The binder covered a patch on a CBS domain protein from Nocardioides where a helix, neighbouring strands and their loops formed the surface. The binder itself was a minibinder of 63 residues. All structures and binding effects described here were inferred by computation, and none was measured.

Target sequence: MSPSEVLASELMSWPVVTVDHSCTLQEAIEVLGAEEVGALVVTRHGRPAGVLSERDVVAHLARAADPTHVTAGEAMTDEVVTAPETITLRDAARLLATADVRHLPLTRGDEIVGMLSCRDVVDVLADVRRTGSA

Starting binder: SPGERFKFLGIRDGDREFVVRVVRNLDKIKREFRSPGADVFEIEARSMREAERMFERILRELQ

Structure prediction before any mutation:
């Protein structure tokens, strides 16, 4: 089995976990923990506006931000690298590495339909057995 | 926001054709995907769908 021929959409987390841009950073932290994900899609008016990662959270807390006062919209990264859901795993891994990002939102047109993480890539490489994934 | 434009790369490599949105390390990503027989085009657009339409047009004009 070759990871280079697997589509990223076969490995992505879906549906994406979202929070509204007006929720607090504290609430977003709680969602990250409860959903056991490393990043959230932040929405504005129901549409994707950015990504809030654990890394973003750490950066804000390191600057002594008050997580009950800062919003997800203020803390998010709006300069997001994305790729279509049809990208191969190999090309997605190359993009993750060269863009120096840990999470890659996957798109269908203008909609974010999933999130691929470096962990997802590692998990595939570590699990060469056929399992009940699906 | 309305009017905001983003950078994309249109990548054609054999039968693989796709568009990625890139906001960091653009030159590094371009070098990574450039290879013999592969083409990488910079596209500036307001959305992924617009960028995809522009890329399809570019590819059609190259035929």
């Amino acid at each position: 089995m070759s990871p280079s021929e697997v589509l990223a959409s076969e490995l992505m987390s879906w549906p994406v976990v979202t929070v509204d841009h007006s929720c607090t950073l504290q609430e977003a932290i709680e969602v990250l923990g409860a959903e056991e994900v490393g990043a959230l899609v932040v929405t504005r008016h129901g549409r994707p506006a950015g990504v809030l990662s654990e890394r973003d959270v750490v950066a804000h807390l390191a600057r002594a931000a008050d997580p009950t006062h800062v919003t997800a919209g203020e803390a998010m990264t709006d300069e997001v690298v994305t790729a279509p859901e049809t990208i191969t795993l190999r090309d997605a891994a190359r993009l993750l590495a060269t863009a120096d990002v840990r999470h890659l939102p996957l798109t269908r047109g203008d909609e974010i339909v999933g999130m691929l993480s470096c962990r997802d890539v590692v998990d595939v490489l570590a699990d060469v057995r056929r399992t009940g994934s699906a | 926001s309305p009017g905001e434009r983003f950078k994309f790369l249109g990548i054609r490599d054999g039968d693989r054709e796709f568009v990625v949105r890139v906001v960091r390390n653009l030159d590094k990503i371009k070098r990574e995907f450039r290879s013999p027989g592969a083409d990488v085009f910079e596209i500036e657009a307001r959305s992924m769908r617009e960028a995809e339409r522009m890329f399809e047009r570019i590819l059609r004009e190259l035929q």

Each trial altered the working design, the best one found up to that point. At first this was the starting binder, which could not be placed reliably on the target.

## Trial 1: R16N and K28I

Set against the working design, the variant with R16N and K28I was predicted to bind less well. It gave up positive charges in the binder's second strand and first helix. Neither design had a dependable pose, so no contact explained the decline.

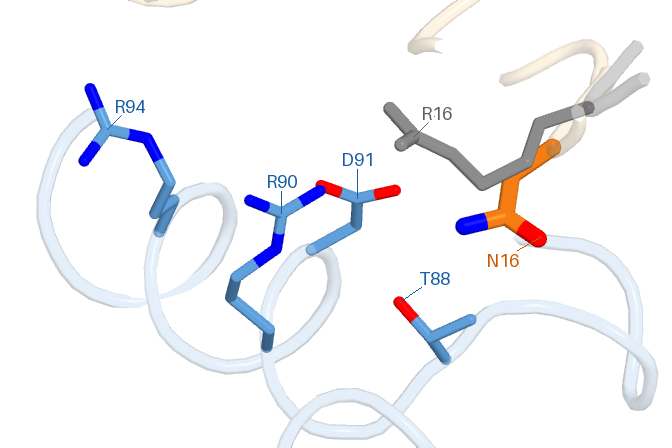
R16N near target T88, R90, D91 and R94, with the old side chain gray, the new one orange and target residues blue. Throughout, dashed lines are the polar contacts of just the one model drawn; only those that persist from model to model count as bonds in the text.

## Trial 2: L26A

Once L26A was introduced, modelled binding became neither tighter nor weaker. Trimming this side chain in the first helix left the binder's placement unresolved, and leucine was retained.

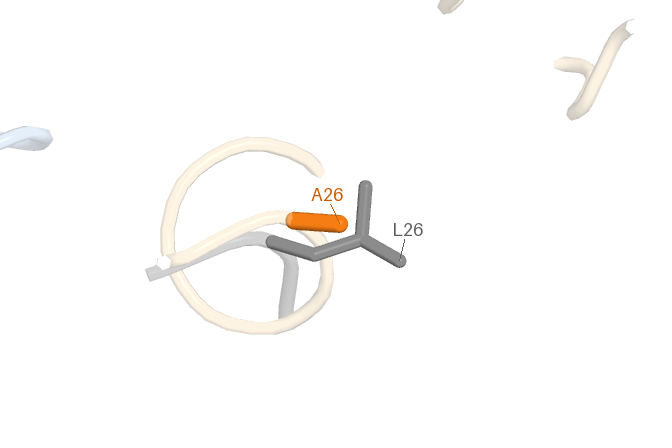
L26A, with no target residue near enough to be drawn.

## Trial 3: V23K

V23K could be called neutral for predicted binding. A long, positive side chain in place of the loop valine brought no defined interface, and it was not adopted.

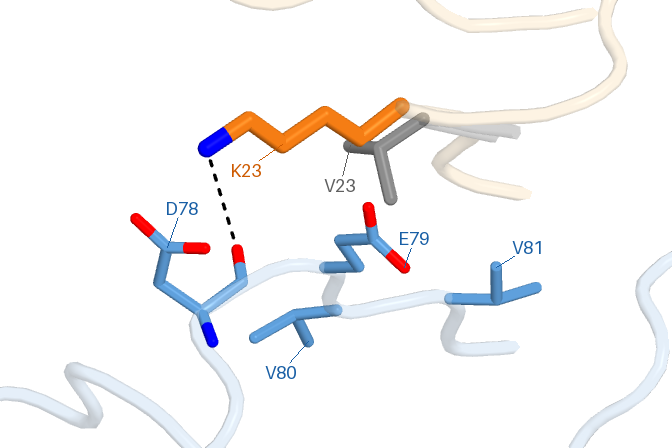
V23K beside target D78, E79, V80 and V81.

## Trial 4: F33Y

Computationally, the binder carrying F33Y bound less favorably than the working design. The substitution added a hydroxyl to a ring in the first helix, but with both poses uncertain, its cost could not be traced to a contact.

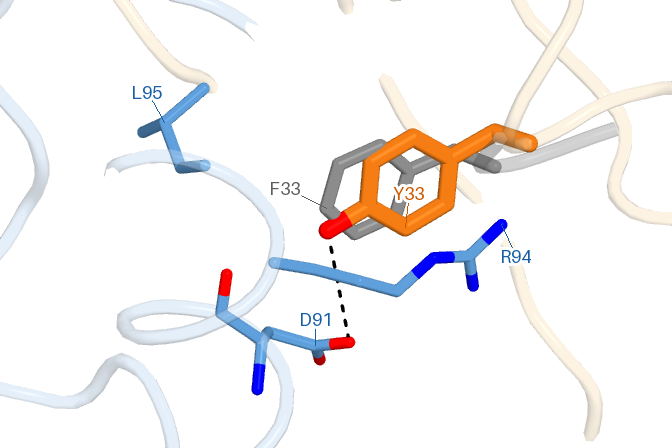
F33Y beside target D91, R94 and L95.

## Trial 5: V23Q and P36N

With V23Q and P36N, predicted affinity improved greatly, and both entered the working design. The binder now took a definite position. Its loop residue Q23 lay against target E79 and V80 and formed a backbone-to-backbone hydrogen bond with V80, while N36, in the first helix, rested on target R94.

Glutamine may have fitted this target loop better than valine or lysine, and removing proline may have relaxed the binder's helix. Neither substitution was tried alone, so the gain belonged to the pair.

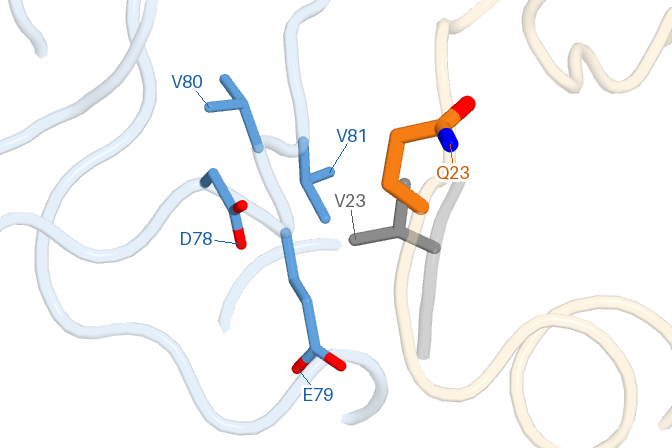
V23Q with target D78, E79, V80 and V81.

## Trial 6: S1N

Compared with the working design, the S1N variant was indistinguishable in predicted binding and was not kept. The binder's terminal serine had no persistent partner, and asparagine only grazed target R47.

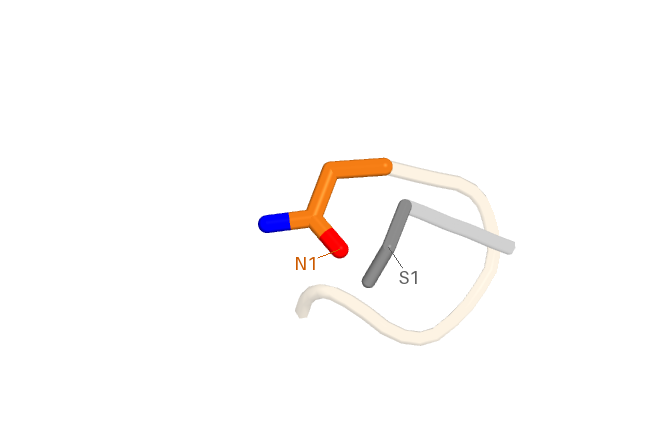
S1N, with no target residue within drawing distance.

## Trial 7: F33W

Once F33W was introduced, the design became a weaker binder in the model. Like phenylalanine, tryptophan lay against target D91 and R94, and it added a hydrogen bond to target T98. Binder R16 also came against D91, but binder E32 lost its salt bridge to R94. The larger ring may have disturbed a charge pair worth more than the added contacts.

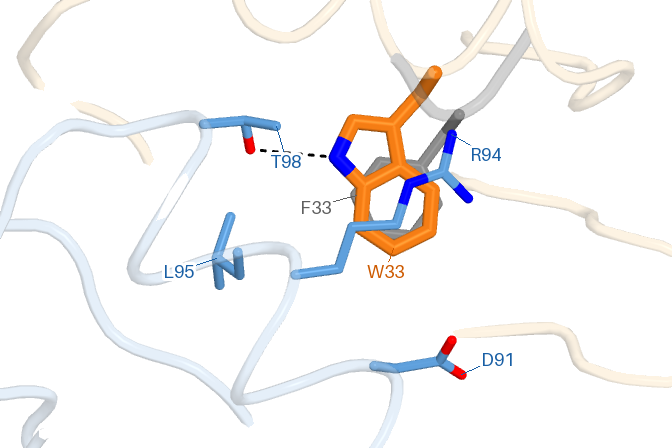
F33W among target D91, R94, L95 and T98.

## Trial 8: R21E

R21E counted as a large gain for predicted binding and was carried forward. In the second strand, arginine had made a backbone-to-backbone hydrogen bond with target T82. Glutamate preserved that bond and added a salt bridge to target R47, so replacing a like charge with a complementary one was the probable source of the gain.

Elsewhere, binder F6 settled against target R47, binder F33 reached target L95, and binder K28 hydrogen-bonded to the backbone of target T98. In exchange, binder Q23 left target E79, and binder R24 lost its contacts with target V81 and A99.

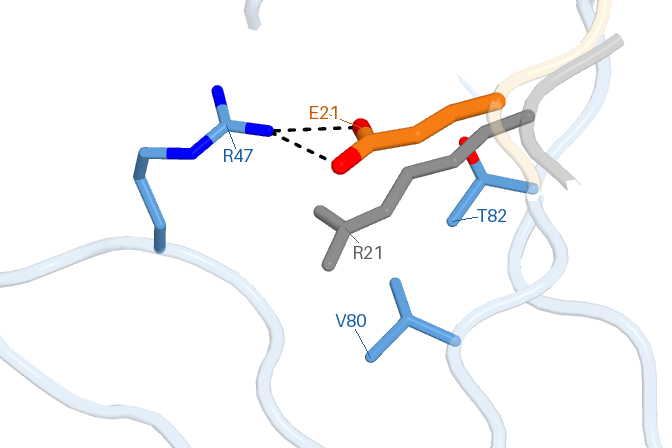
R21E with target R47, V80 and T82.

## Trial 9: E21Q and S47N

In the computation, the binder carrying E21Q and S47N bound less favorably than the working design. Q21 kept the backbone bond to target T82 and added a further hydrogen bond there, but the salt bridge to target R47 disappeared, along with the contacts that binder F6, K28 and F33 had just gained.

In a binder loop, N47 pressed on target D110, which serine had only brushed, and binder R49 formed a salt bridge with D110. These additions apparently failed to repay the lost charge, although the two substitutions were not separated.

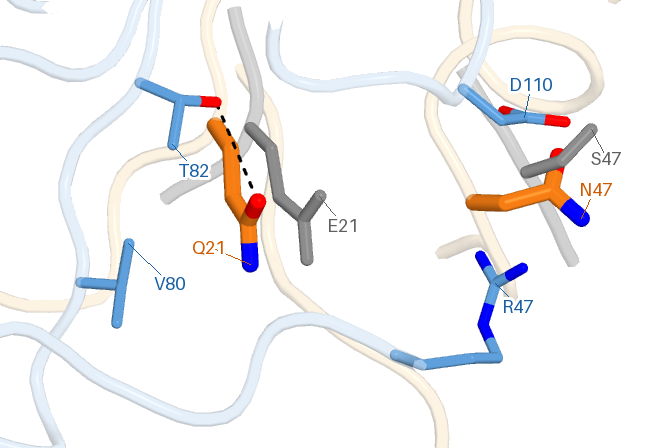
E21Q and S47N with target R47, V80, T82 and D110.

## Trial 10: F18Y and I29Y

With F18Y and I29Y, expected affinity worsened. In the second strand, Y18 touched target I87 and D91 as phenylalanine had. In the first helix, Y29 kept isoleucine's contacts with target L95 and T98, extended to V81 and A99, and hydrogen-bonded to E79.

However, binder E32 lost its salt bridge to target R94, which binder N36 now touched, and binder R16 approached the like charge of target R90. The extra bulk may have spoiled charge pairing along the target helix, but neither tyrosine could be singled out.

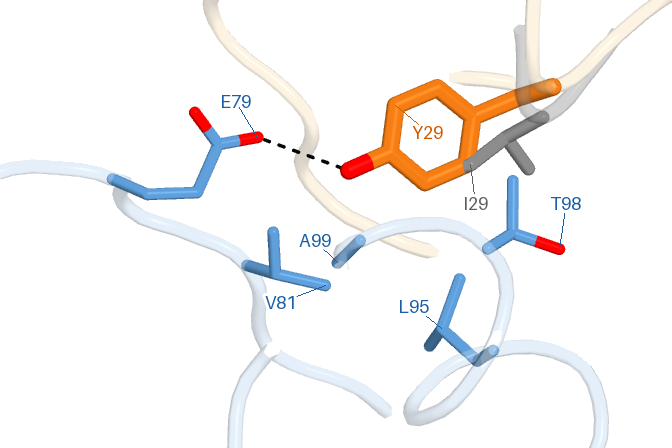
I29Y among target E79, V81, L95, T98 and A99.

## Trial 11: E21A

Set against the working design, the E21A variant was far inferior in predicted binding. Alanine maintained the backbone bond to target T82 but could not pair with target R47. Binder F6 also left R47, and binder K28 lost its bond to target T98. Added packing by binder Q23 and R24 did not compensate. This lone substitution suggested that the glutamate side chain mattered well beyond the backbone bond.

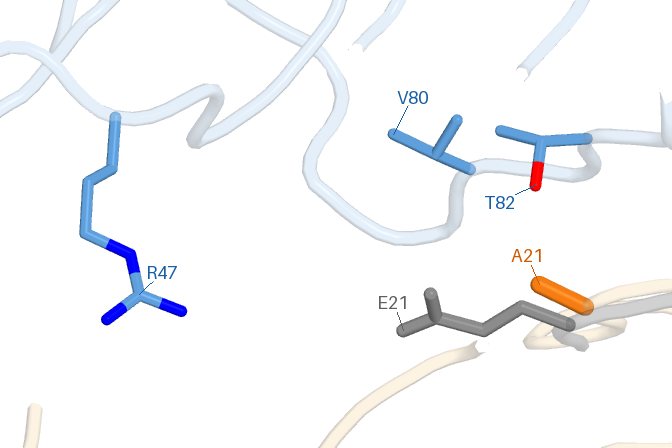
E21A with target R47, V80 and T82.

## Trial 12: S1T and D13R

Once S1T and D13R were introduced, the binder was predicted to be neither tighter nor weaker, and both were set aside. In the first strand, D13 had paired with target R94 while lying near the like charge of target D91. Arginine paired with D91 instead, suggesting that this mixed patch could accept either sign. Binder E32 and N36 gained contacts with R94, and at the terminus a glancing touch on target H45 became a hydrogen bond from the backbone of T1.

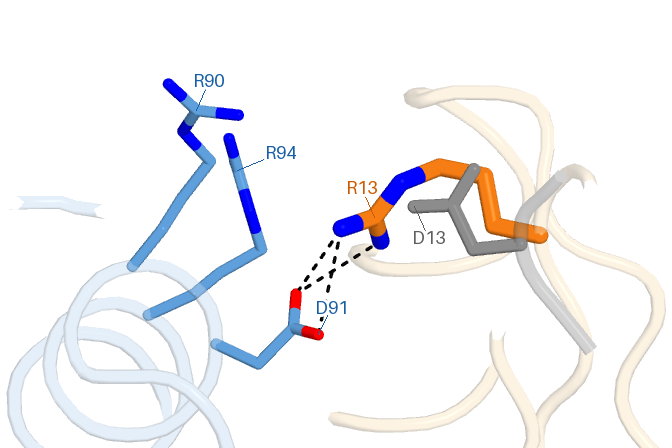
D13R near target R90, D91 and R94.

## Trial 13: F33R and M54E

F33R with M54E could be called a winner for predicted binding, and both joined the working design. R33 gave up phenylalanine's contact with target L95 but still lay along target D91 and R94, adding a salt bridge to D91 and a hydrogen bond to its backbone. Arginine's long stem and charged tip plausibly suited this site despite the nearby positive R94.

Binder R24 gained hydrogen bonds to the backbone of target A99 and D100, and binder Q23 returned to target E79, while binder K28 lost its bond to target T98. Position 54, in the second helix, had no lasting target contact before or after. The contacts thus pointed to R33, but an indirect contribution from E54 remained possible.

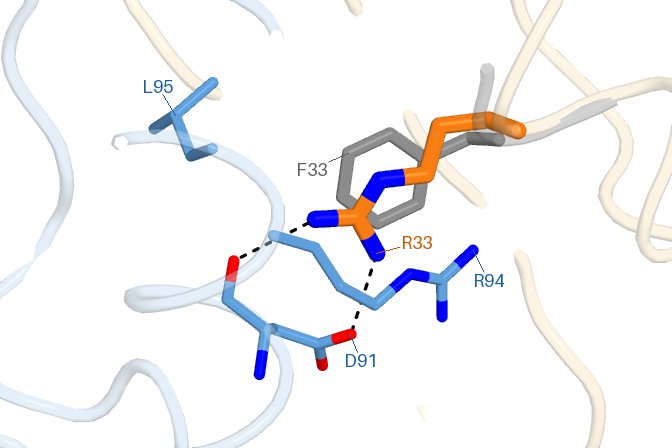
F33R beside target D91, R94 and L95.

## Trial 14: R24K and S47F

Computationally, the binder carrying the loop substitutions R24K and S47F bound far less favorably and lost its defined pose. R24 had formed salt bridges with target E79 and D100 while bonding to the backbone of A99 and D100, a network that lysine's single amino group would struggle to reproduce. Binder S47 had only skimmed target D110, though a large ring there might also have done harm.

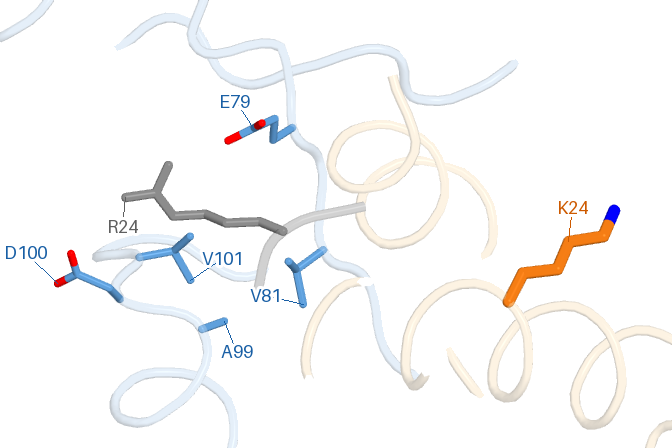
R24K, overlaid on the earlier design's pose, with target E79, V81, A99, D100 and V101.

## Trial 15: R33P and R46E

With R33P and R46E, predicted affinity fell sharply, and the binder could no longer be placed reliably. Proline could not replace arginine's salt bridge to target D91 and probably distorted the first helix. Binder R46, in a loop, had made only marginal contact with target R47, and the effect of reversing its charge could not be separated.

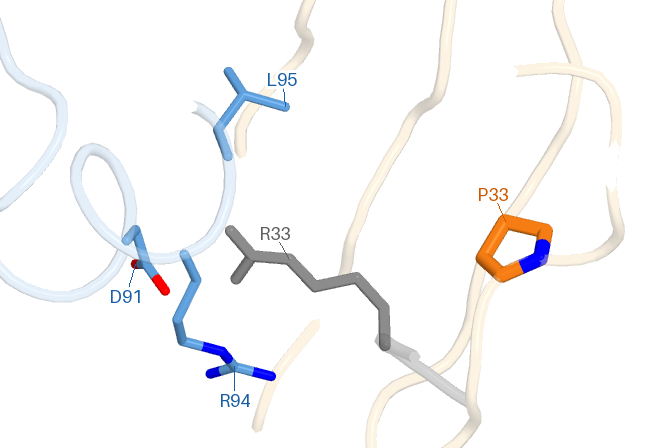
R33P, overlaid on the earlier design's pose, with target D91, R94 and L95.

## Trial 16: E32P and R33Q

Against the working design, the variant with E32P and R33Q was far inferior in modelled binding and had no settled pose. E32 had paired with target R94 and rested on target T98, while R33 had paired with target D91. Both charges were removed at once, and proline may also have disrupted the helix that presented them.

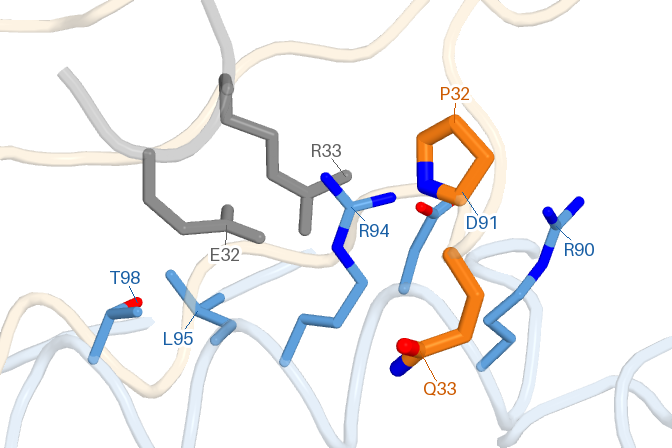
R33Q and E32P, overlaid on the earlier design's pose, with target R90, D91, R94, L95 and T98.

## Trial 17: F18Y and V20N

Once F18Y and V20N entered the second strand, predicted binding became much weaker. V20 had nestled against target A83 and L95, whereas asparagine abandoned these nonpolar partners for a hydrogen bond to the backbone of target T82. Y18 still touched target I87 and D91, adding contact with P84 and a hydrogen bond to D91. Meanwhile, target R94 lost its salt bridge with binder D13 and its packing with binder R33.

The lost hydrophobic contact was a plausible cause, but F18Y, never tested alone, could not be cleared.

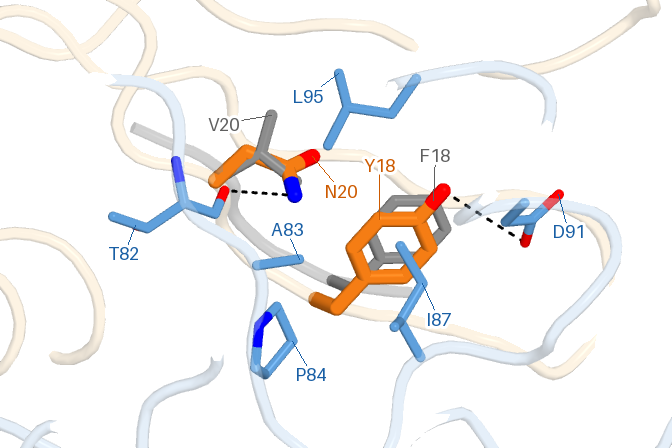
V20N and F18Y with target T82, A83, P84, I87, D91 and L95.

## Trial 18: R16S and I29E

R16S with I29E counted as a heavy loss for predicted binding and left the pose uncertain. Serine could not sustain R16's salt bridge to target D91. Glutamate put a charge where I29 had fitted against target L95, T98 and A99, a surface offering no countercharge. Either change could have been responsible.

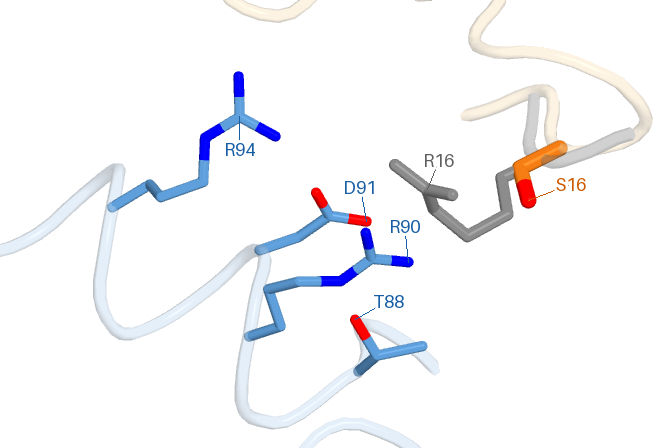
R16S, overlaid on the earlier design's pose, with target T88, R90, D91 and R94.

## Trial 19: E21L

In the computation, the binder carrying E21L bound far less favorably than the working design, and no reliable pose remained. Leucine offered bulk but no charge for target R47. Together with the alanine and glutamine variants, it supported the inference that this position needed a negative side chain.

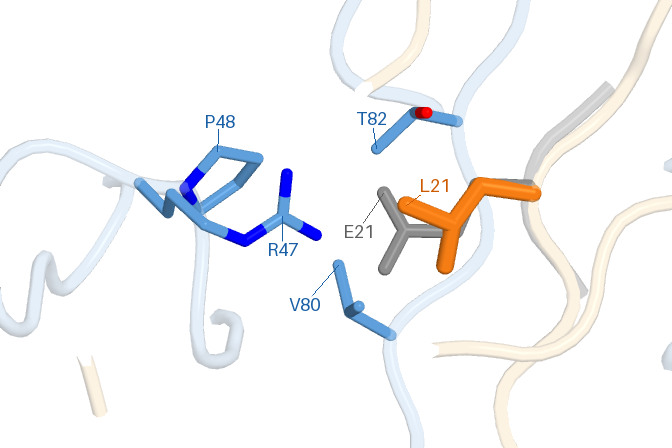
E21L, overlaid on the earlier design's pose, with target R47, P48, V80 and T82.

## The design and its interface

The best design overall came from trial 13 and carried R21E, V23Q, F33R, P36N and M54E. It was predicted to bind far better than the starting binder, through a confidently modelled interface.

Final binder: SPGERFKFLGIRDGDREFVVEVQRNLDKIKRERRSNGADVFEIEARSMREAEREFERILRELQ

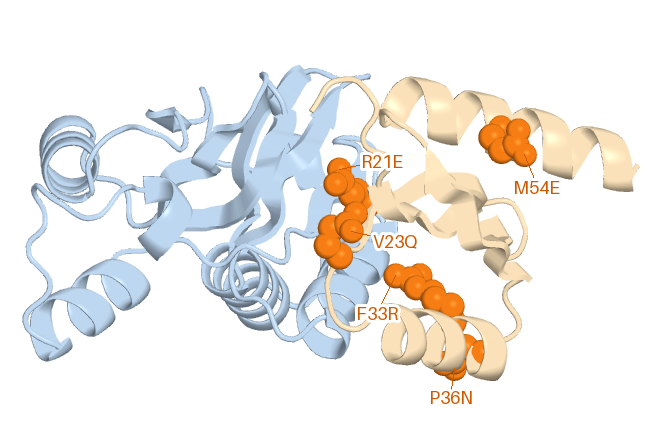
The whole final complex, with the target pale blue, the binder pale orange and side chains that differ from the start as orange spheres.

The predictions favored backbone hydrogen bonds from binder positions 21 and 23 to target T82 and V80. The clearest side-chain preference was glutamate at 21, opposite target R47. Glutamine at 23 and arginine at 24, the latter spanning target E79 and D100, were supported by paired substitutions only.

Along the target helix, the favored arrangement combined nonpolar binder residues (F18 on target I87, with V20 and I29 around target L95) and complementary charges: binder R16 and R33 for target D91, and binder D13 and E32 for target R94. Binder M48 and R49 held target G109 and D110 but were never varied.

The predictions argued against neutral residues at binder position 21 and larger aromatics at 33. Less certainly, because the changes came in pairs, they disfavored polar residues at 20 or 29, tyrosine at 18 or 29, lysine at 24 and proline at 32 or 33. Extra packing and hydrogen bonds were generally a poor exchange for a salt bridge to target R47 or R94.